Designing a minibinder against a DUF3606 domain

The site posed a problem of mixed chemistry: its helices displayed leucine, alanine and tyrosine beside a run of arginines, so a partner had to cover nonpolar surface while accommodating positive charge. The target was a DUF3606 domain-containing protein from Hyphomicrobiales, possibly a single domain of it, and the binder was a 94-residue helical minibinder.

Target sequence: MNLDRPTDDAEDQPYEPAFFASKYGLPPRLAKTMIEANGGGRRACDAAAATYLRYVALRRRRGG

Starting binder: SEEEYRRENGAYLAWFIQQAKEMDEAGAPAGPVMLPTREQIHSFAFLLLAATSNPELRRLTREMVEAVDKVDSAEDRDRILEEYFQKLERVAAQ

A model of the two together, with the target as the first chain:
Amino acid sequence: MNLDRPTDDAEDQPYEPAFFASKYGLPPRLAKTMIEANGGGRRACDAAAATYLRYVALRRRRGG
Amino acid sequence: SEEEYRRENGAYLAWFIQQAKEMDEAGAPAGPVMLPTREQIHSFAFLLLAATSNPELRRLTREMVEAVDKVDSAEDRDRILEEYFQKLERVAAQ
Repeated sequence: MNLDRPTDDAEDQPYEPAFFASKYGLPPRLAKTMIEANGGGRRACDAAAATYLRYVALRRRRGG
Repeated sequence: SEEEYRRENGAYLAWFIQQAKEMDEAGAPAGPVMLPTREQIHSFAFLLLAATSNPELRRLTREMVEAVDKVDSAEDRDRILEEYFQKLERVAAQ
């Protein structure tokens, strides 16, 4: 898959920050920052959250 | 200012890594942890490349995507991603 811009189709509506934070267990400030950085699309926010949470998990494995 | 935007883009990555460290040290609950798909890795890479002008970050991110595209298993993608995060941490510490 190429490095394509995440799309802004009709089904890719922006997250409410509190909902996004709750969905992924993210601190509210981080969730808000992710939404702002990713241009508001849910697909991009899901990708950022999944990648972020994987980073946290890998870091904990090393520490744990 | 343009300098401010450039610093904020690099600072976003450093802030992102620092927030992960603080969350881990605080023992805050994390949501479900799943291996990112190839598509999710590509979307993250695209957004990082759009958010930073740092040439080392851009090179590392592109190299990670190229490596991910050459393997077929989630285990291999996860290993590539882990190596990439370690490199990001070194760049962010500079």

All structures and changes in binding were computed, not measured. Each round made substitutions in the working design, the best binder up to that point, and was compared with it.

1. In K21F+V65A, the original lysine lay against target R59 and the valine against target L3. With both substitutions present, the binder's predicted hold stayed about the same, and the starting design was kept. The variant could not be placed reliably, so its contacts were unknown.

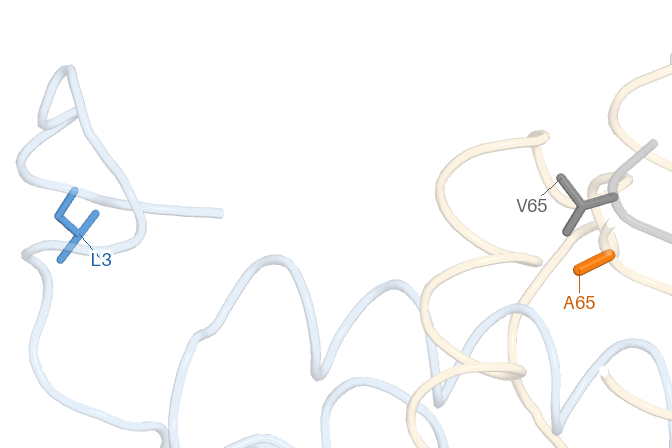
V65A beside target L3, with the old side chain gray, the new one orange and target residues blue. Only one of the repeated predictions is pictured each time, with dashes for its possible hydrogen bonds; the text follows the consensus of the predictions, so the two can differ.

2. F16V+D24A replaced a ring touching target L30, M34 and Y52, and a carboxylate paired with target R59 and R60. The variant was predicted to match the working design and was not adopted. Binder V16 only grazed Y52, while A24 rested against both arginines and the G27 backbone gained a hydrogen bond to R60. Gains and losses may have cancelled.

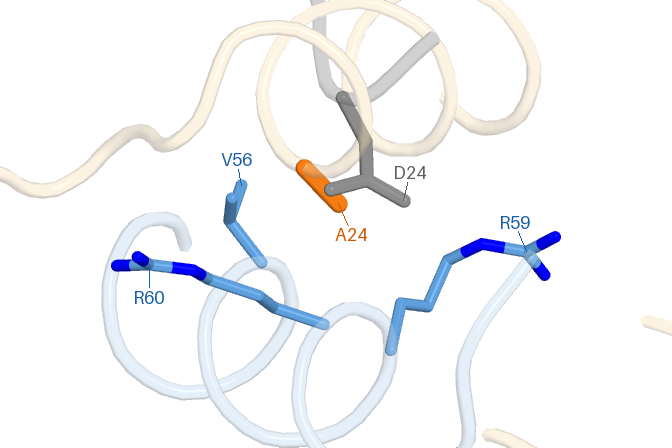
D24A with target V56, R59 and R60.

3. P29Q+D69W changed a loop proline that brushed target G25 and an aspartate with no lasting target contact. In the predictions, the pair neither helped nor hurt binding and was set aside. The glutamine skimmed target G25 and R60 and the tryptophan found no steady partner, which probably explained the indifference.

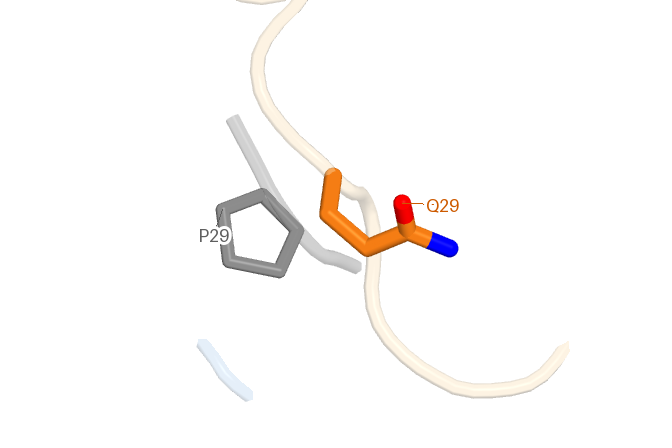
P29Q, with no target residue near enough to be drawn.

4. Consider A20L+F46D, where the alanine had sat against target Y52 and Y55, and the phenylalanine against target D4, R5 and P6. Predicted affinity fell below that of the working design. No dependable structure emerged, but leucine may have crowded the tyrosines, or the new aspartate may have been repelled by target D4.

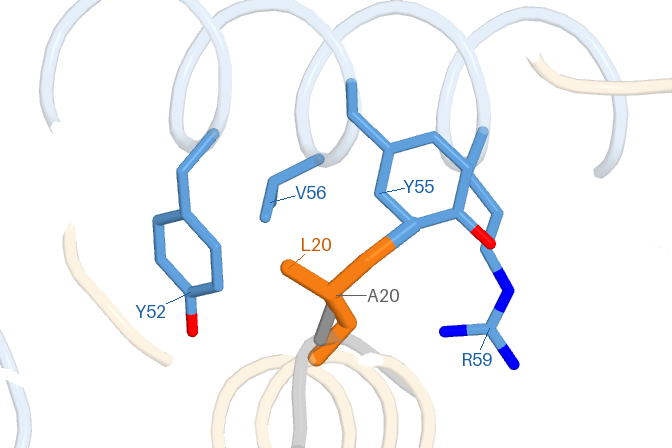
A20L with target Y52, Y55, V56 and R59.

5. E39D+L81Y shortened a glutamate paired with target R43 and enlarged a leucine that grazed target R54. For this binder, the pair hindered predicted binding. The new geometry was uncertain; a salt bridge out of reach and an oversized ring were both plausible causes.

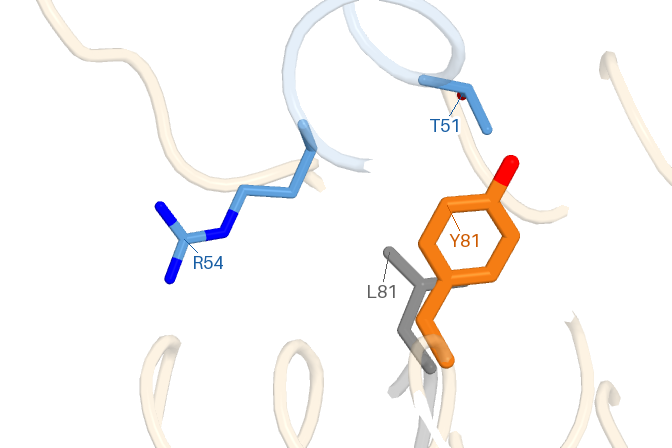
L81Y laid onto the earlier design's pose, with target T51 and R54.

6. F16H+I17S altered the ring lying on target L30, M34 and Y52, and an isoleucine lightly touching target Y55. The predicted outcome was a loss of affinity. Although the complex could not be modelled with confidence, polar side chains probably suited this largely nonpolar patch poorly.

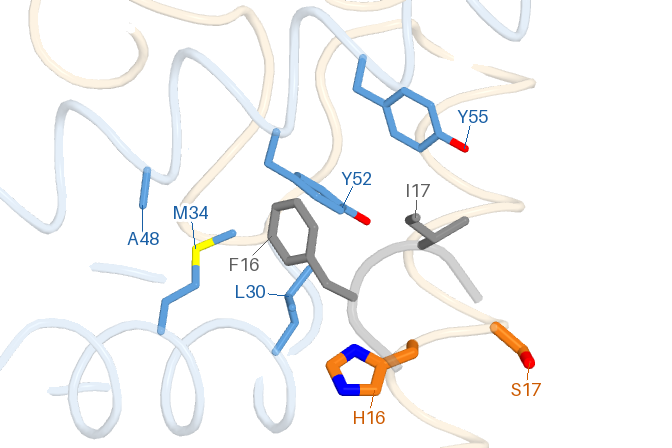
F16H+I17S laid onto the earlier design's pose, with target L30, M34, A48, Y52 and Y55.

7. E39Y+E89S removed two glutamates, the first paired with target R43, the second paired with target R62 and hydrogen-bonded to target Y55. With these substitutions present, the predicted hold loosened. The new contacts were unresolved, but losing two negative charges facing arginines was a likely cost.

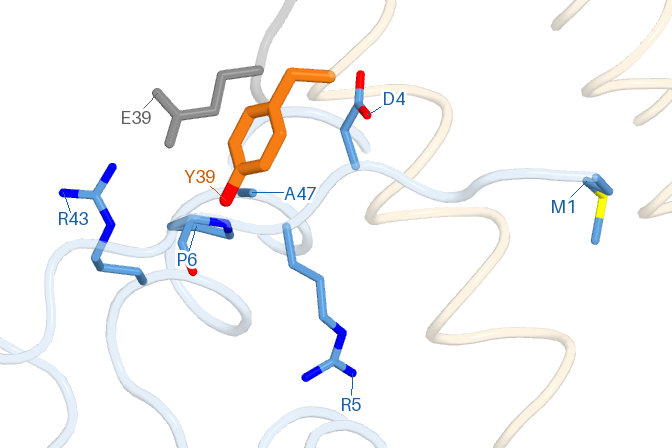
E39Y with target M1, D4, R5, P6, R43 and A47.

8. K21I+F44M replaced the lysine beside target R59 and a ring resting on target T51. The working design was predicted to remain the better binder. Without a trustworthy pose the cause stayed open, though round 1 had tolerated losing the lysine, casting some suspicion on the lost ring.

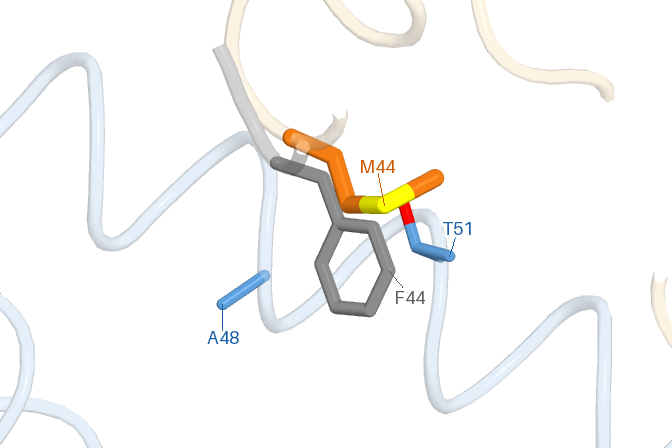
F44M with target A48 and T51.

9. D24A+F85M removed the carboxylate paired with target R59 and R60 and a ring spanning target T51, Y55 and L58. The pair greatly helped predicted binding and entered the working design. Binder A24 lay against both arginines, and M85 kept only Y55. Binder H42, A50 and L81 gained packing on target D4, A37 and R54, respectively, while binder P36 left R54. Flexible methionine may have let the helices settle better, although neither substitution was tested alone.

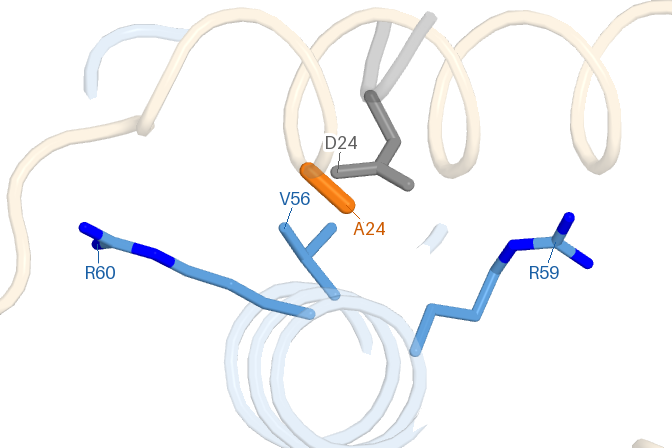
D24A beside target V56, R59 and R60.

10. Consider F16V+M34P. The phenylalanine now touched target L30 and Y52, and the loop methionine brushed target R54. Predicted affinity rose, and both substitutions were carried forward. Valine kept the L30 contact and a backbone hydrogen bond to Y52, while proline still only brushed R54. Binder P29 gained packing on target L53, binder H42 lost its packing on target D4, and binder R6 approached the like charge of target R29. These contacts did not clearly explain the gain; proline may have stiffened the loop.

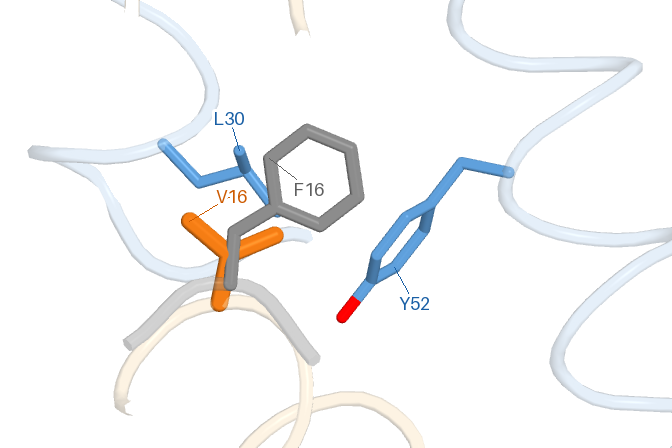
F16V with target L30 and Y52.

11. P29Y+M85L changed the methionine on target Y55 and a proline that lay on target L53 and V56, its backbone bonded to target R60. For this binder, the pair severely hindered predicted binding. Tyrosine kept those contacts and added hydrogen bonds to the backbone of target Y24 and G25, and leucine still met Y55. However, binder V16 and G27 lost their backbone hydrogen bonds and binder L81 left target R54, suggesting that the wider fit had been disturbed.

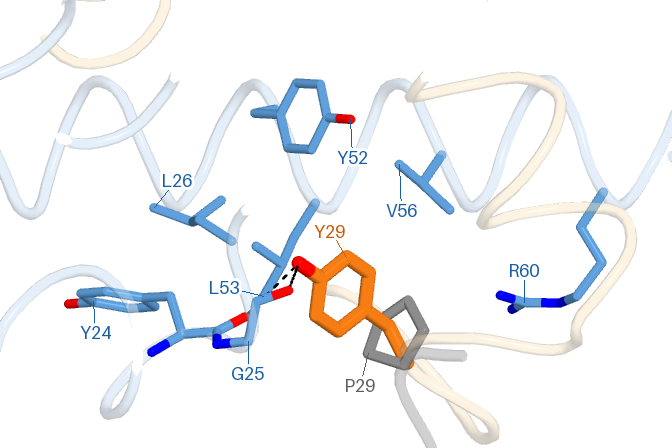
P29Y with target Y24, G25, L26, Y52, L53, V56 and R60.

12. F46T+M85I replaced a ring now touching target L3, R5 and A37, along with the methionine on target Y55. The predicted outcome was lower affinity. Isoleucine retained Y55, but threonine scarcely reached target A37 and N38, and binder S43 and V16 lost backbone hydrogen bonds. Threonine may have been too short, though isoleucine's branching could also have mattered.

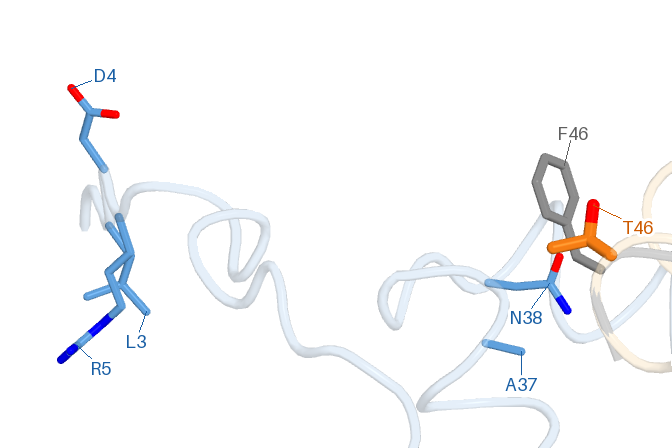
F46T with target L3, D4, R5, A37 and N38.

13. F46R+Q86L changed the same ring and a glutamine that grazed target R62. With both present, the predicted hold was about level, and the working design stood. Arginine lay on target A37 and hydrogen-bonded to target N38, while leucine met R62. These contacts may have compensated for the missing ring.

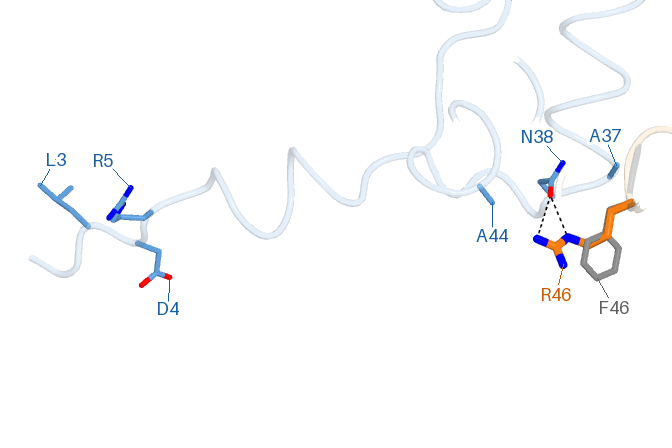
F46R with target L3, D4, R5, A37, N38 and A44.

14. I17V+L81I altered an isoleucine skimming target Y55 and R59 and a leucine set against target T51, R54 and L58. The working design was predicted to be by far the better binder. No reliable pose showed why; even these conservative shape changes may have upset packing at the interface or within the binder.

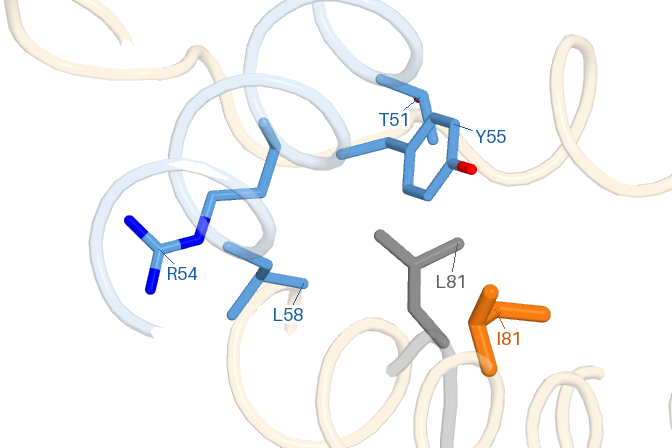
L81I laid onto the earlier design's pose, with target T51, R54, Y55 and L58.

15. Q40H+E89D changed a glutamine contacting target A47 and T51, and a glutamate engaging target Y55, R59 and R62. The pair neither helped nor hurt predicted binding and was not kept. Histidine preserved the glutamine's contacts. Aspartate retained only the R59 salt bridge, but binder E82 picked up target R62, perhaps making up the difference.

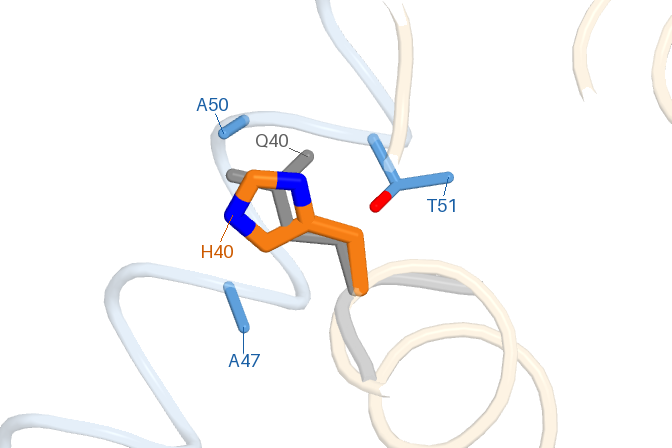
Q40H with target A47, A50 and T51.

16. Consider P29A+F46R, where proline had contacted target L53, V56 and R60, and phenylalanine target L3, R5 and A37. Predicted affinity was essentially unchanged, so the working design stayed. Alanine rested on target V56 and A57, and arginine again hydrogen-bonded to target N38, apparently adequate replacements.

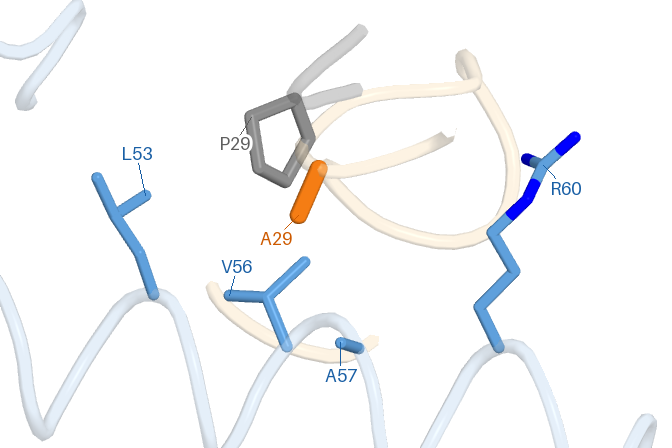
P29A with target L53, V56, A57 and R60.

17. Y12T+E89V replaced a tyrosine that lay on target R29 and hydrogen-bonded to target T33, and the glutamate engaging target Y55, R59 and R62. For this binder, the pair hindered predicted binding. Threonine made no steady contact and valine only brushed Y55 and R59, so either loss could have been responsible.

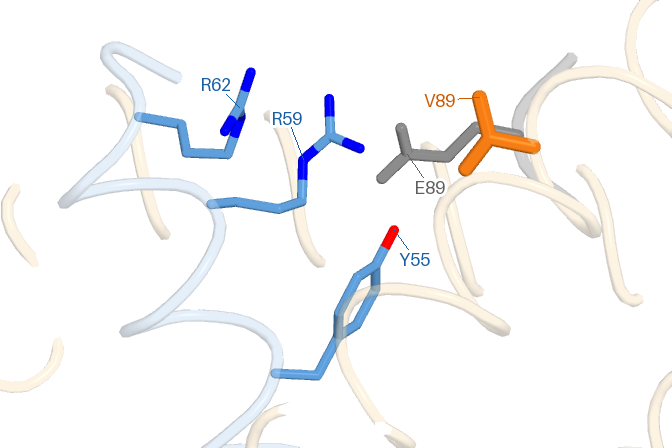
E89V with target Y55, R59 and R62.

The best design overall came from round 10. It carried F16V+D24A+M34P+F85M and was predicted to bind far better than the start.

Final binder: SEEEYRRENGAYLAWVIQQAKEMAEAGAPAGPVPLPTREQIHSFAFLLLAATSNPELRRLTREMVEAVDKVDSAEDRDRILEEYMQKLERVAAQ

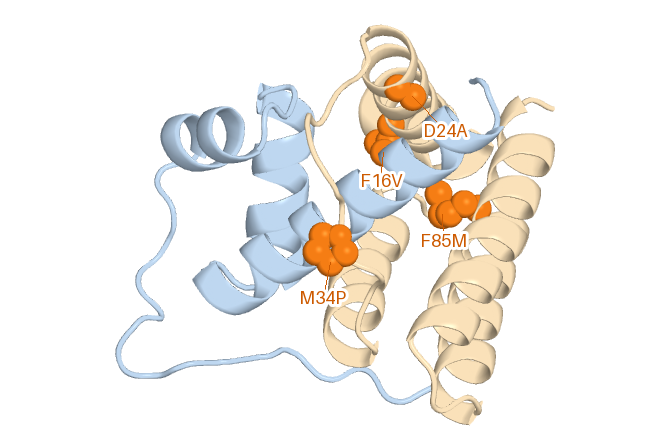
The final complex, with the target pale blue, the binder pale orange and side chains that differ from the start as orange spheres.

The predictions favored a nonpolar center bordered by acidic side chains, although paired substitutions left individual preferences as inferences. On the binder's second helix, the favored arrangement put aromatic Y12 and W15 near target R29, and small V16, A20 and A24 along target L30, Y52, Y55, R59 and R60. Proline was favored at binder position 34 and flexible methionine at 85, with F44 and L81 covering target T51. Binder position 46 accepted a large side chain, phenylalanine or arginine. At the border, binder E39, D78 and E82 paired with target R43, R54 and R61, and either acid at binder position 89 reached target R59.

The predictions disfavored variants that removed the acid at binder position 89, put short polar residues at 12 or 46, enlarged A20, exchanged M85 for a branched side chain, or altered I17, E39, F44 or L81. Extra hydrogen bonds and conservative substitutions did not guarantee a good predicted fit.